Substitutions in a minibinder against the kinase PK-1

The target was serine/threonine-protein kinase PK-1 from unclassified Actinomycetota.

Target sequence: MGEGQVYKQDPAPGEQPNRGDTVSYWVSRGRRQTEVPDLGGKSQAEAQAALSAAGLELGSVIPEQSATVPAGLVIRQDPPAGQQVEKGSSVNIVVSTGPPPTPTPTPSPSASEVQVPNVYGMPSSLAERELSAVGLLADYRSRTGTGQQPGTVVHVKPDAGTVVSRGSTVVLFIAA

Starting binder sequence: SYPYRKFMEIIEEIKKYAKVEIVEDEDGNVTYIITDPKSGFFFRVKEADMDDEKNLEYLKIFLDHLLNQ

Predicted complex (target, then binder):
Amino acid sequence: MGEGQVYKQDPAPGEQPNRGDTVSYWVSRGRRQTEVPDLGGKSQAEAQAALSAAGLELGSVIPEQSATVPAGLVIRQDPPAGQQVEKGSSVNIVVSTGPPPTPTPTPSPSASEVQVPNVYGMPSSLAERELSAVGLLADYRSRTGTGQQPGTVVHVKPDAGTVVSRGSTVVLFIAA
Amino acid sequence: SYPYRKFMEIIEEIKKYAKVEIVEDEDGNVTYIITDPKSGFFFRVKEADMDDEKNLEYLKIFLDHLLNQ
């Protein structure tokens, strides 16, 4: 229904002679007001049905995470519930996709295997603390001729990322 | 305007992740329809309404969803 095609003699719209009749002004639709229904907590399908019953259209369906609203249900709407709008207006809904992911729990301290952390380039005292934090012990060897500051870790055995038993000893090669 | 320019910038980014359709009705109104093919969520906005900061906010939320799925 795009043109102002006008036909005055028939209540049903139809083809009309080109007399410039303005029948469209007294047969206009969408001038009446309607109240925006409350869509909160409805599914998208229920929200569509409620909007249609009020003479309204569904606008956008916008996804958003929510810690409290179950996935698939309306969190909020725009315009808000109770607002008077012209019939045929669009109402946007924001629909929950569910809660954000919970953080993964820290592994149990009783886990039997751990990875050797990368401590290359750290002072030996800091490297020992990093090893202790994951349940590993440090043993020290000196290296000369490395070109690194004395006290710096230049090699680790076993290599960083190696999976070893908790309580294993890691050898730190320290610049002399 | 800043909301309109930012809106169009975000549309260009969204095209990397979702289908963007531009529809003109019988009255000449232009509507952008953005559809996430994976979920079926969609964003619909008339070009005339793109200067509205609320629509810009909704578009940013939609992009955030696309980036995090």
């Amino acid at each position: 229904m795009g043109e102002g095609q006008v036909y005055k003699q028939d209540p049903a719209p139809g083809e009309q002679p080109n007399r410039g009749d303005t029948v469209s002004y007294w047969v206009s639709r969408g001038r009446r007001q309607t109240e925006v229904p409350d869509l909160g907590g409805k599914s998208q399908a229920e929200a569509q049905a409620a909007l249609s019953a009020a003479g309204l259209e569904l606008g956008s369906v916008i996804p958003e995470q929510s810690a409290t609203v179950p996935a698939g249900l309306v969190i909020r709407q725009d315009p808000p519930a109770g607002q008077q709008v012209e019939k045929g207006s669009s109402v946007n809904i924001v629909v929950s996709t569910g809660p954000p992911p919970t953080p993964t729990p820290t592994p149990s301290p009783s886990a039997s295997e751990v990875q050797v952390p990368n401590v290359y380039g750290m002072p030996s005292s800091l490297a020992e603390r990093e090893l202790s934090a994951v349940g590993l012990l440090a043993d020290y060897r000196s290296r000369t001729g490395t070109g690194q500051q004395p006290g710096t870790v230049v090699h680790v055995k076993p290599d960083a990322g190696t999976v070893v038993s908790r309580g294993s000893t890691v050898v730190l090669f320290i610049a002399a | 305007s800043y909301p309109y320019r930012k809106f169009m910038e975000i549309i260009e980014e969204i095209k990397k992740y979702a289908k963007v359709e531009i529809v003109e009705d019988e009255d000449g109104n232009v509507t952008y329809i953005i559809t996430d093919p994976k979920s079926g969520f969609f964003f619909r906005v008339k070009e005339a309404d793109m200067d509205d900061e609320k629509n810009l906010e909704y578009l940013k939320i939609f992009l955030d969803h696309l980036l995090n799925q």

Binding was never measured, and every structure and outcome here is a computed prediction.

The first variant combined F42M, F43N, R44Y and Y58I, and it ranked far worse than the starting design, which remained the reference. In the binder's third strand, Phe42 had formed a backbone hydrogen bond with target Val61, Phe43 had rested against target Ser60 and Ile62, and Arg44 had hydrogen-bonded to the target backbone at Leu58 and Gly59. From the binder's second helix, Tyr58 had reached target Ile62 and Asp78. The variant could not be placed reliably, so its own contacts were unknown.

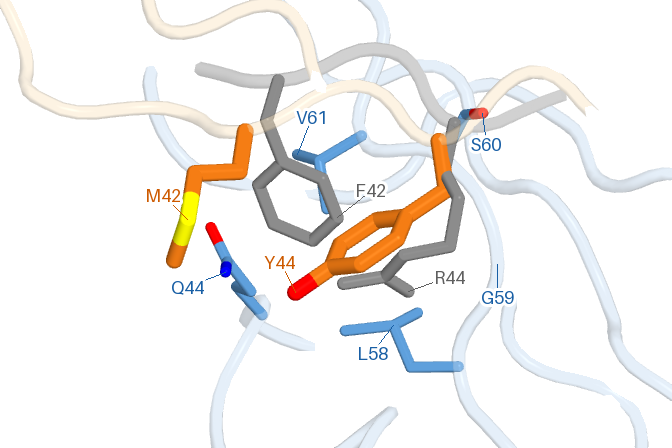
R44Y and F42M are overlaid on the reference pose near target Leu58 to Val61, with old side chains gray, new ones orange and target residues blue. In every panel, a dashed line is a polar contact in that particular model; the text follows the consensus of the predictions, so the two can differ.

With F43H, R44Y, K54R and Y58L, the design ranked lower. Binder Lys54 had formed a salt bridge with target Asp78, and Tyr58 had hydrogen-bonded to the same residue. Arginine preserved the charge at 54, but leucine had no hydroxyl to offer at 58. That loss may have contributed, as may the two strand substitutions, though the binding geometry was too uncertain to tell.

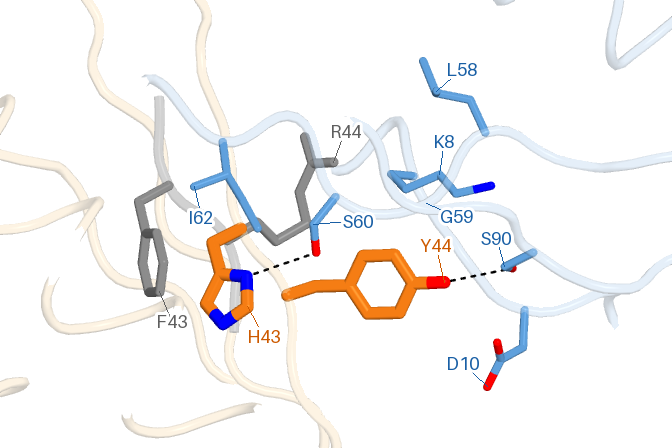
R44Y and F43H are shown with target Leu58, Gly59, Ser60 and Ile62.

F43M alone gave a far better predicted binder and became the reference. Met43 lay against target Ser60 and Ile62, just as the phenylalanine had, so new partners at this position did not explain the gain. Methionine is hydrophobic but unbranched and flexible, and it plausibly fitted this surface more comfortably than a rigid ring.

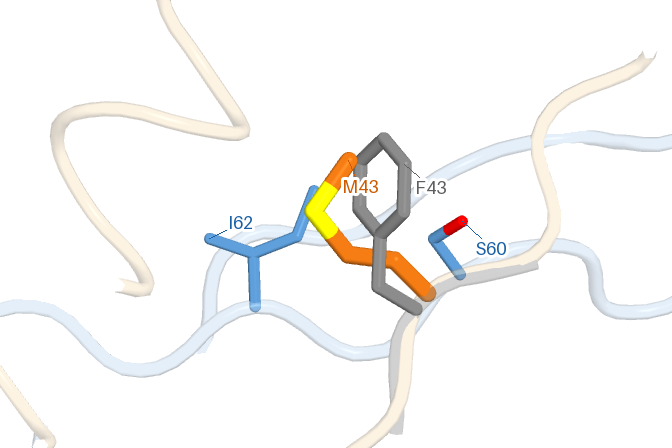
F43M is shown beside target Ser60 and Ile62.

Adding F42W, K54N, I61V and F62I to the new reference made it rank far lower. Besides the strand contact at Phe42 and the salt bridge at Lys54, the reference had set Ile61 against target Ile62 and Glu64, and Phe62 against target Pro63. No dependable complex emerged for the variant. A bulkier ring on the strand, a lost charge and smaller side chains on the helix were all possible causes.

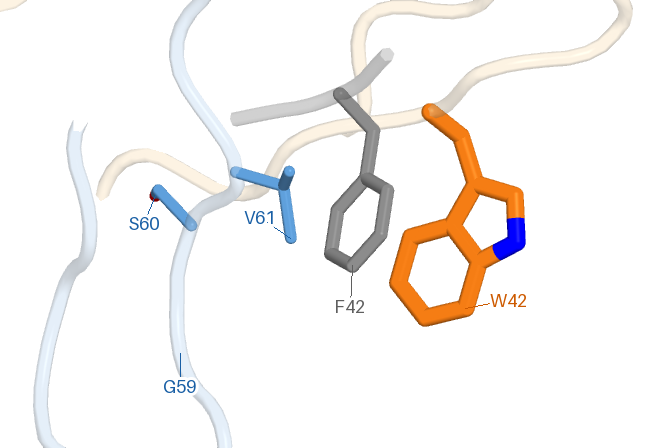
F42W is superimposed on the reference pose by target Gly59, Ser60 and Val61.

The single substitution K54Y ranked far worse. Whereas Lys54 had lain against target Asp78 and paired with its negative charge, Tyr54 made no lasting contact, and the binder shifted on the target. Since nothing else was substituted, the result pointed to the salt bridge as an anchor for the second helix, a role that a neutral ring apparently could not fill.

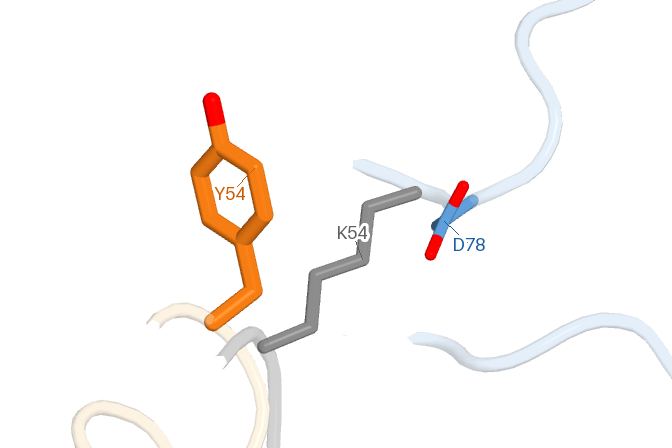
K54Y is shown with target Asp78.

F41N, F42T, K54H and I61E together produced a much poorer predicted binder. Phe41, on the binder's third strand, had covered a largely nonpolar patch formed by target Val61, Pro63, Val95 and Thr97. A small polar asparagine would be expected to cover it poorly, while glutamate at binder position 61 might repel target Glu64. Neither idea could be checked, because the prediction settled on no clear arrangement.

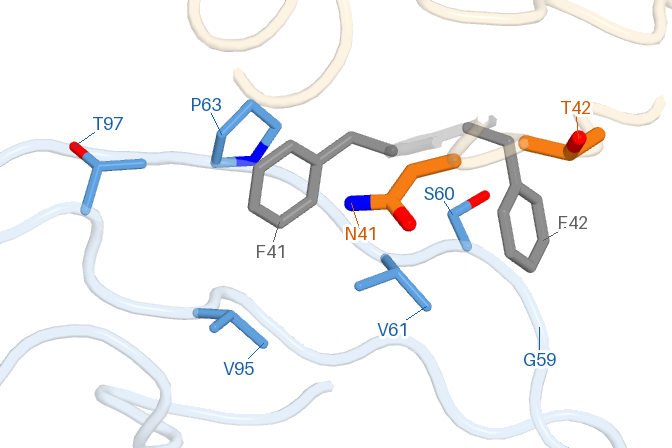
F41N and F42T are laid onto the reference pose near target Ser60, Val61, Pro63, Val95 and Thr97.

A variant carrying F41L, M43I and F62L ranked far lower. Binder Phe41 and Phe62 had both touched target Pro63, and Met43 had met target Ser60 and Ile62. All three replacements were hydrophobic, yet the binder could no longer be positioned with confidence. Size and shape therefore seemed to matter too: leucine lacks the flat face that aromatic rings often present to proline, and isoleucine branches close to the backbone.

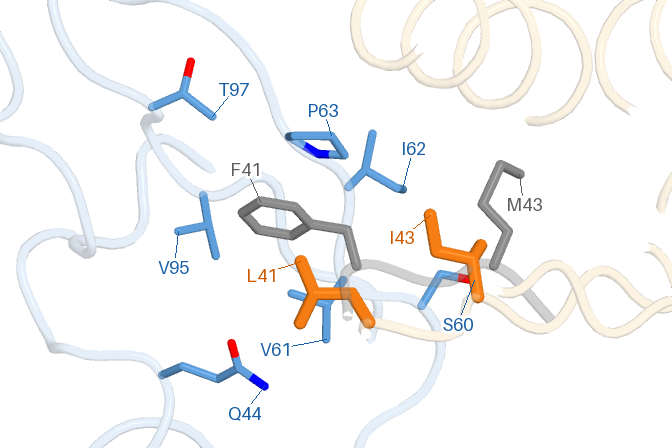
F41L and M43I are overlaid on the reference pose beside target Ser60 to Pro63, Val95 and Thr97.

The combination of R44F, Y58A, I61D and H65Y ranked much worse. In the reference, Tyr58 had touched target Ile62, Asp78 and Val94, Ile61 had shared target Ile62, and His65 had met target Pro63. Alanine and aspartate would strip much of the nonpolar surface from this helix face, and phenylalanine could not make the side-chain hydrogen bonds of Arg44. The variant's own contacts remained unresolved.

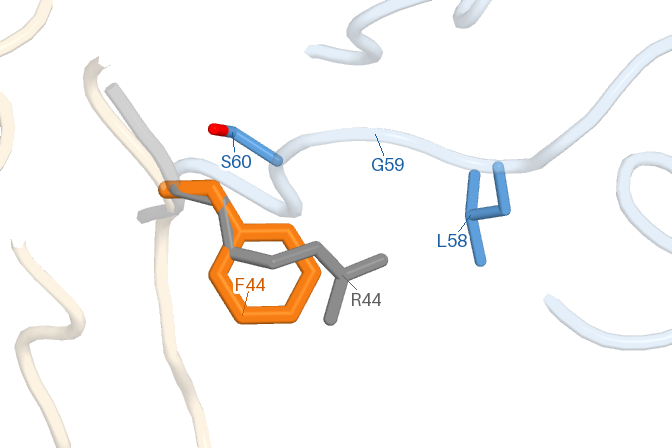
R44F is drawn on the reference pose with target Leu58, Gly59 and Ser60.

K19T, L59A and H65F ranked better, and all three were carried forward. Binder positions 19, in the first strand, and 59, in the second helix, had no persistent target contact before or after. Phe65 kept the histidine's contact with target Pro63 and also reached Thr97. A more hydrophobic ring at that spot was a plausible source of the gain, although indirect effects of the other two substitutions could not be excluded.

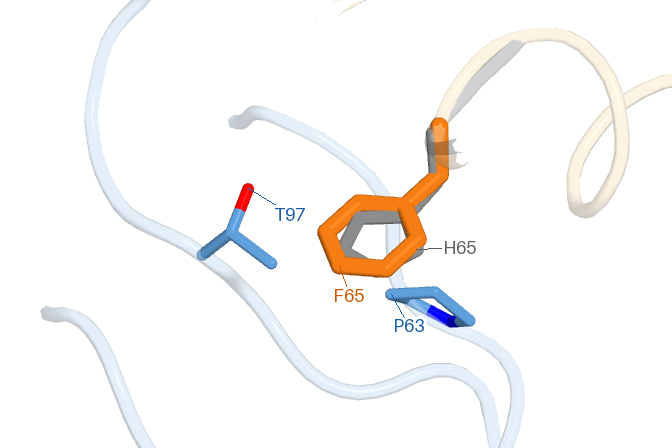
H65F is shown against target Pro63 and Thr97.

The design ranked far lower when given F41E, F42M, M43S and R44T. These four consecutive binder residues had run alongside target Gly59 to Pro63, and their replacements yielded no trustworthy placement. Putting a charge where Phe41 had covered nonpolar surface was probably unfavorable, and the short side chains at 43 and 44 may have lacked the reach of their predecessors.

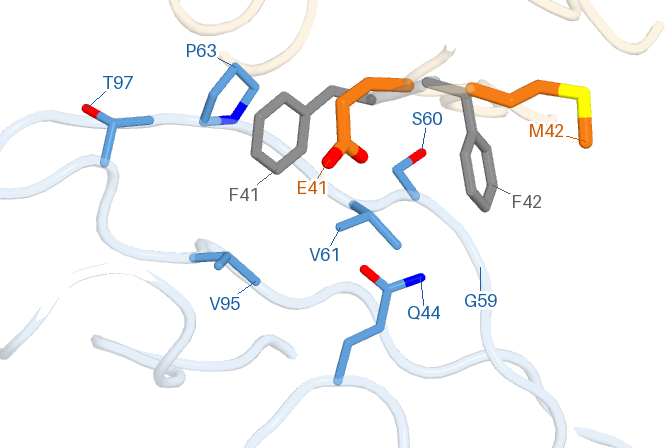
F42M and F41E are superimposed on the reference pose near target Ser60, Val61, Pro63, Val95 and Thr97.

R5E, A59L, F65H and L67K made a poorer predicted binder. Back as histidine, binder residue 65 still touched target Pro63 but lost Thr97, while positions 5, 59 and 67 had no regular target partner in either form. This agreed with a benefit from Phe65 without proving it, since position 59 had reverted too and two other residues had changed.

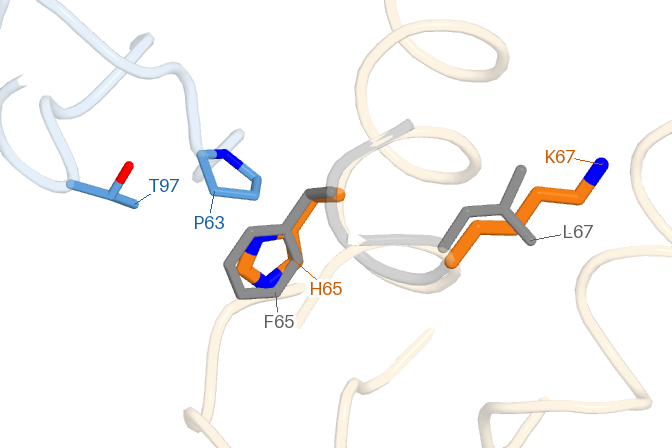
F65H and L67K are shown with target Pro63 and Thr97.

The variant with P3V, R5Y, T35I and I61L ranked higher and took over as the reference. Of the four binder positions, only 61 consistently touched the target, and leucine met the same Ile62 and Glu64 as isoleucine had. The contacts thus left the improvement unexplained. Leucine generally suits a helix better, but the substitutions in the first helix (3 and 5) or second strand (35) might equally have helped the fold.

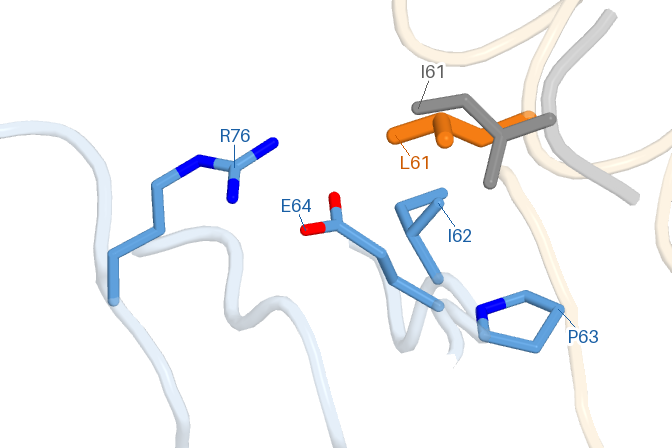
I61L is shown among target Ile62, Pro63, Glu64 and Arg76.

Against this reference, T19W, D25S and R44F ranked worse. Binder residues 19 and 25 made no sustained target contact before or after. Phe44 leaned on target Gly59 and kept the hydrogen bond from its own backbone to target Ser60, but the arginine's bonds to the backbone of Leu58 and Gly59 were gone. The binder also moved, and its Met43 lost touch with target Ile62. That stretch of target backbone seemed better served by a hydrogen-bond donor as long as arginine.

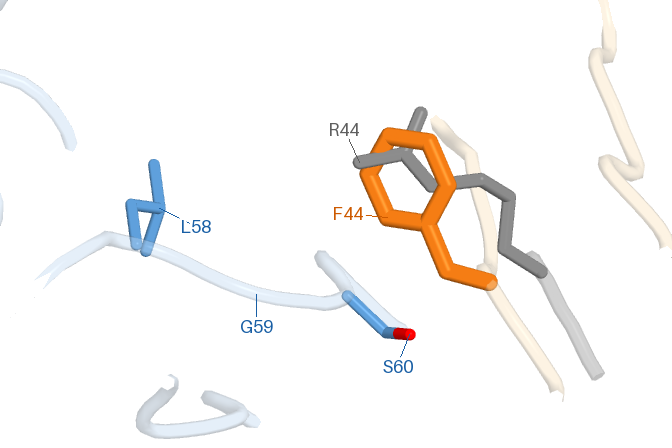
R44F is shown beside target Leu58, Gly59 and Ser60.

A far poorer predicted binder resulted from M43I, K54Y and Y58V. Ile43 kept target Ser60 but lost Ile62, and Tyr54 only grazed target Ile62, Asp78 and Asn92, with no salt bridge. Tyr58 had by then been lying across target Ile62, Asn92 and Val94, of which the smaller valine reached only Ile62. The binder shifted, and a salt bridge between its Glu57 and target Arg76 also disappeared. K54Y had already been damaging alone, so the share of the other two was uncertain.

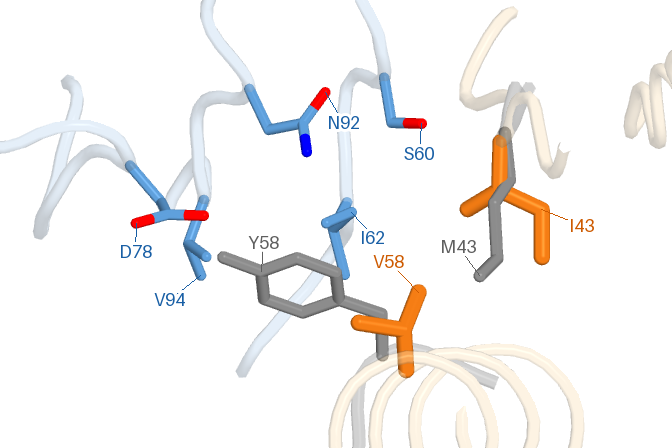
Y58V and M43I are shown with target Ser60, Ile62, Asp78, Asn92 and Val94.

F42L, R44Y and Y58F ranked much lower. Phe42 had rested on target Ser60 and Val61, Arg44 had bonded to the adjoining target backbone, and Tyr58 had covered target Ile62, Asn92 and Val94. The variant gave no credible docked structure. Although Y58F removed only a hydroxyl, its effect could not be separated from the loss of the ring at 42 and the arginine at 44.

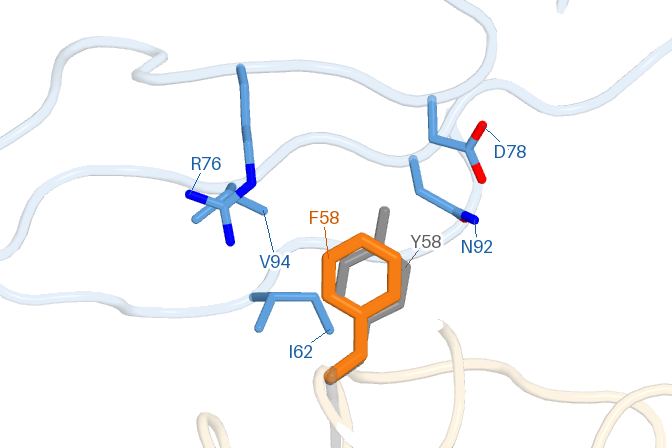
Y58F is laid onto the reference pose near target Ile62, Asp78, Asn92 and Val94.

On its own, F42P ranked far worse. Binder Phe42 had paired backbone to backbone with target Val61, as neighboring strands do in a sheet, and with proline there the binder found no well-defined position. Proline has no amide hydrogen to donate and restricts the backbone's shape, so it probably disrupted the pairing as well as removing the ring's contacts.

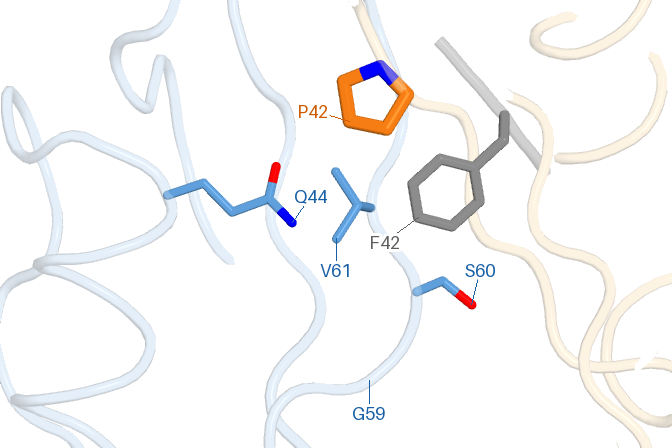
F42P is shown with target Gly59, Ser60 and Val61.

Introducing F41L, Y58K, L61V and F62E gave a much poorer predicted binder. The original residues had together covered the nonpolar surface around target Val61, Ile62, Pro63, Val94 and Val95. Two became smaller and two became charged, which likely suited that surface badly, though the modelled complex was too doubtful to reveal new contacts.

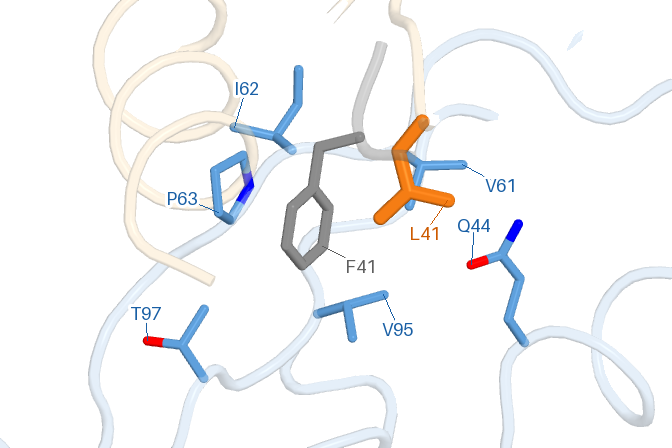
F41L is overlaid on the reference pose by target Val61, Pro63, Val95 and Thr97.

With I33L, E57L and L61F, the variant ranked far lower. Leu57 could not keep the glutamate's salt bridge to target Arg76, and Phe61 touched target Glu64 but no longer Ile62. Binder residue 33 had no stable target contact either way. Elsewhere, binder Met43 lost target Ser60 and Ile62, and Tyr58 lost target Asn92. The missing charge pair, the larger ring or both may have disturbed the surrounding fit.

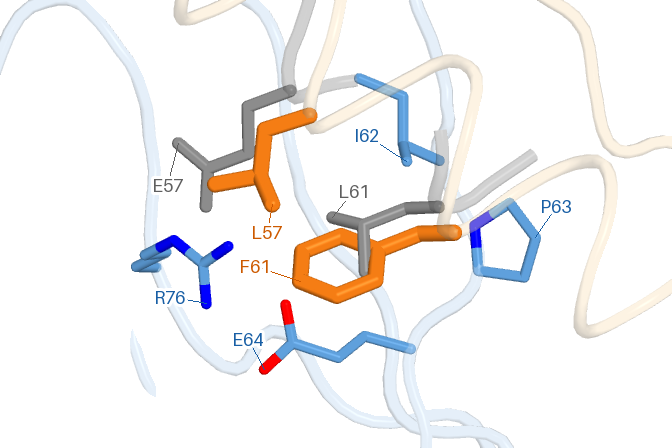
L61F and E57L are shown near target Ile62, Pro63, Glu64 and Arg76.

The best design overall carried P3V, R5Y, K19T, T35I, F43M, L59A, I61L and H65F. It ranked far better than the starting design, and its interface was predicted with confidence.

Final binder sequence: SYVYYKFMEIIEEIKKYATVEIVEDEDGNVTYIIIDPKSGFFMRVKEADMDDEKNLEYAKLFLDFLLNQ

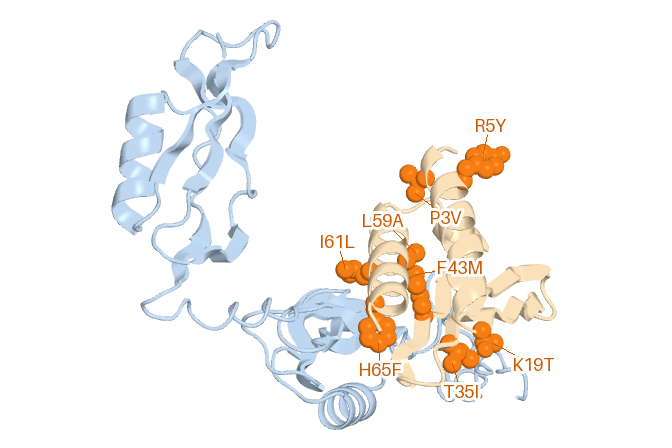
The whole final complex is shown with the target pale blue, the binder pale orange and the side chains that differ from the start as orange spheres.

Against this target, the predictions favored a binder that paired its third strand with the target strand around Val61 and laid its second helix alongside. On the strand, they favored Phe41 over target Val61, Pro63, Val95 and Thr97, Phe42 with its backbone bonded to target Val61, a flexible Met43 against target Ser60 and Ile62, and Arg44 donating hydrogen bonds to the target backbone at Leu58 and Gly59. Met43 was the only gain traced to a single substitution.

On the helix, they favored complementary charges, with Lys54 opposite target Asp78 and, on less direct evidence, Glu57 opposite target Arg76. The rest of that face was best left aromatic or aliphatic, with Tyr58 and Leu61 around target Ile62, and Phe62 and Phe65 around target Pro63. The clearest things to avoid were proline at binder position 42 and tyrosine in place of Lys54. Shrinking the hydrophobic contact residues, making them polar or charged, enlarging Leu61 to a ring and replacing Arg44 were also disfavored, though these were seen only in combination with other substitutions.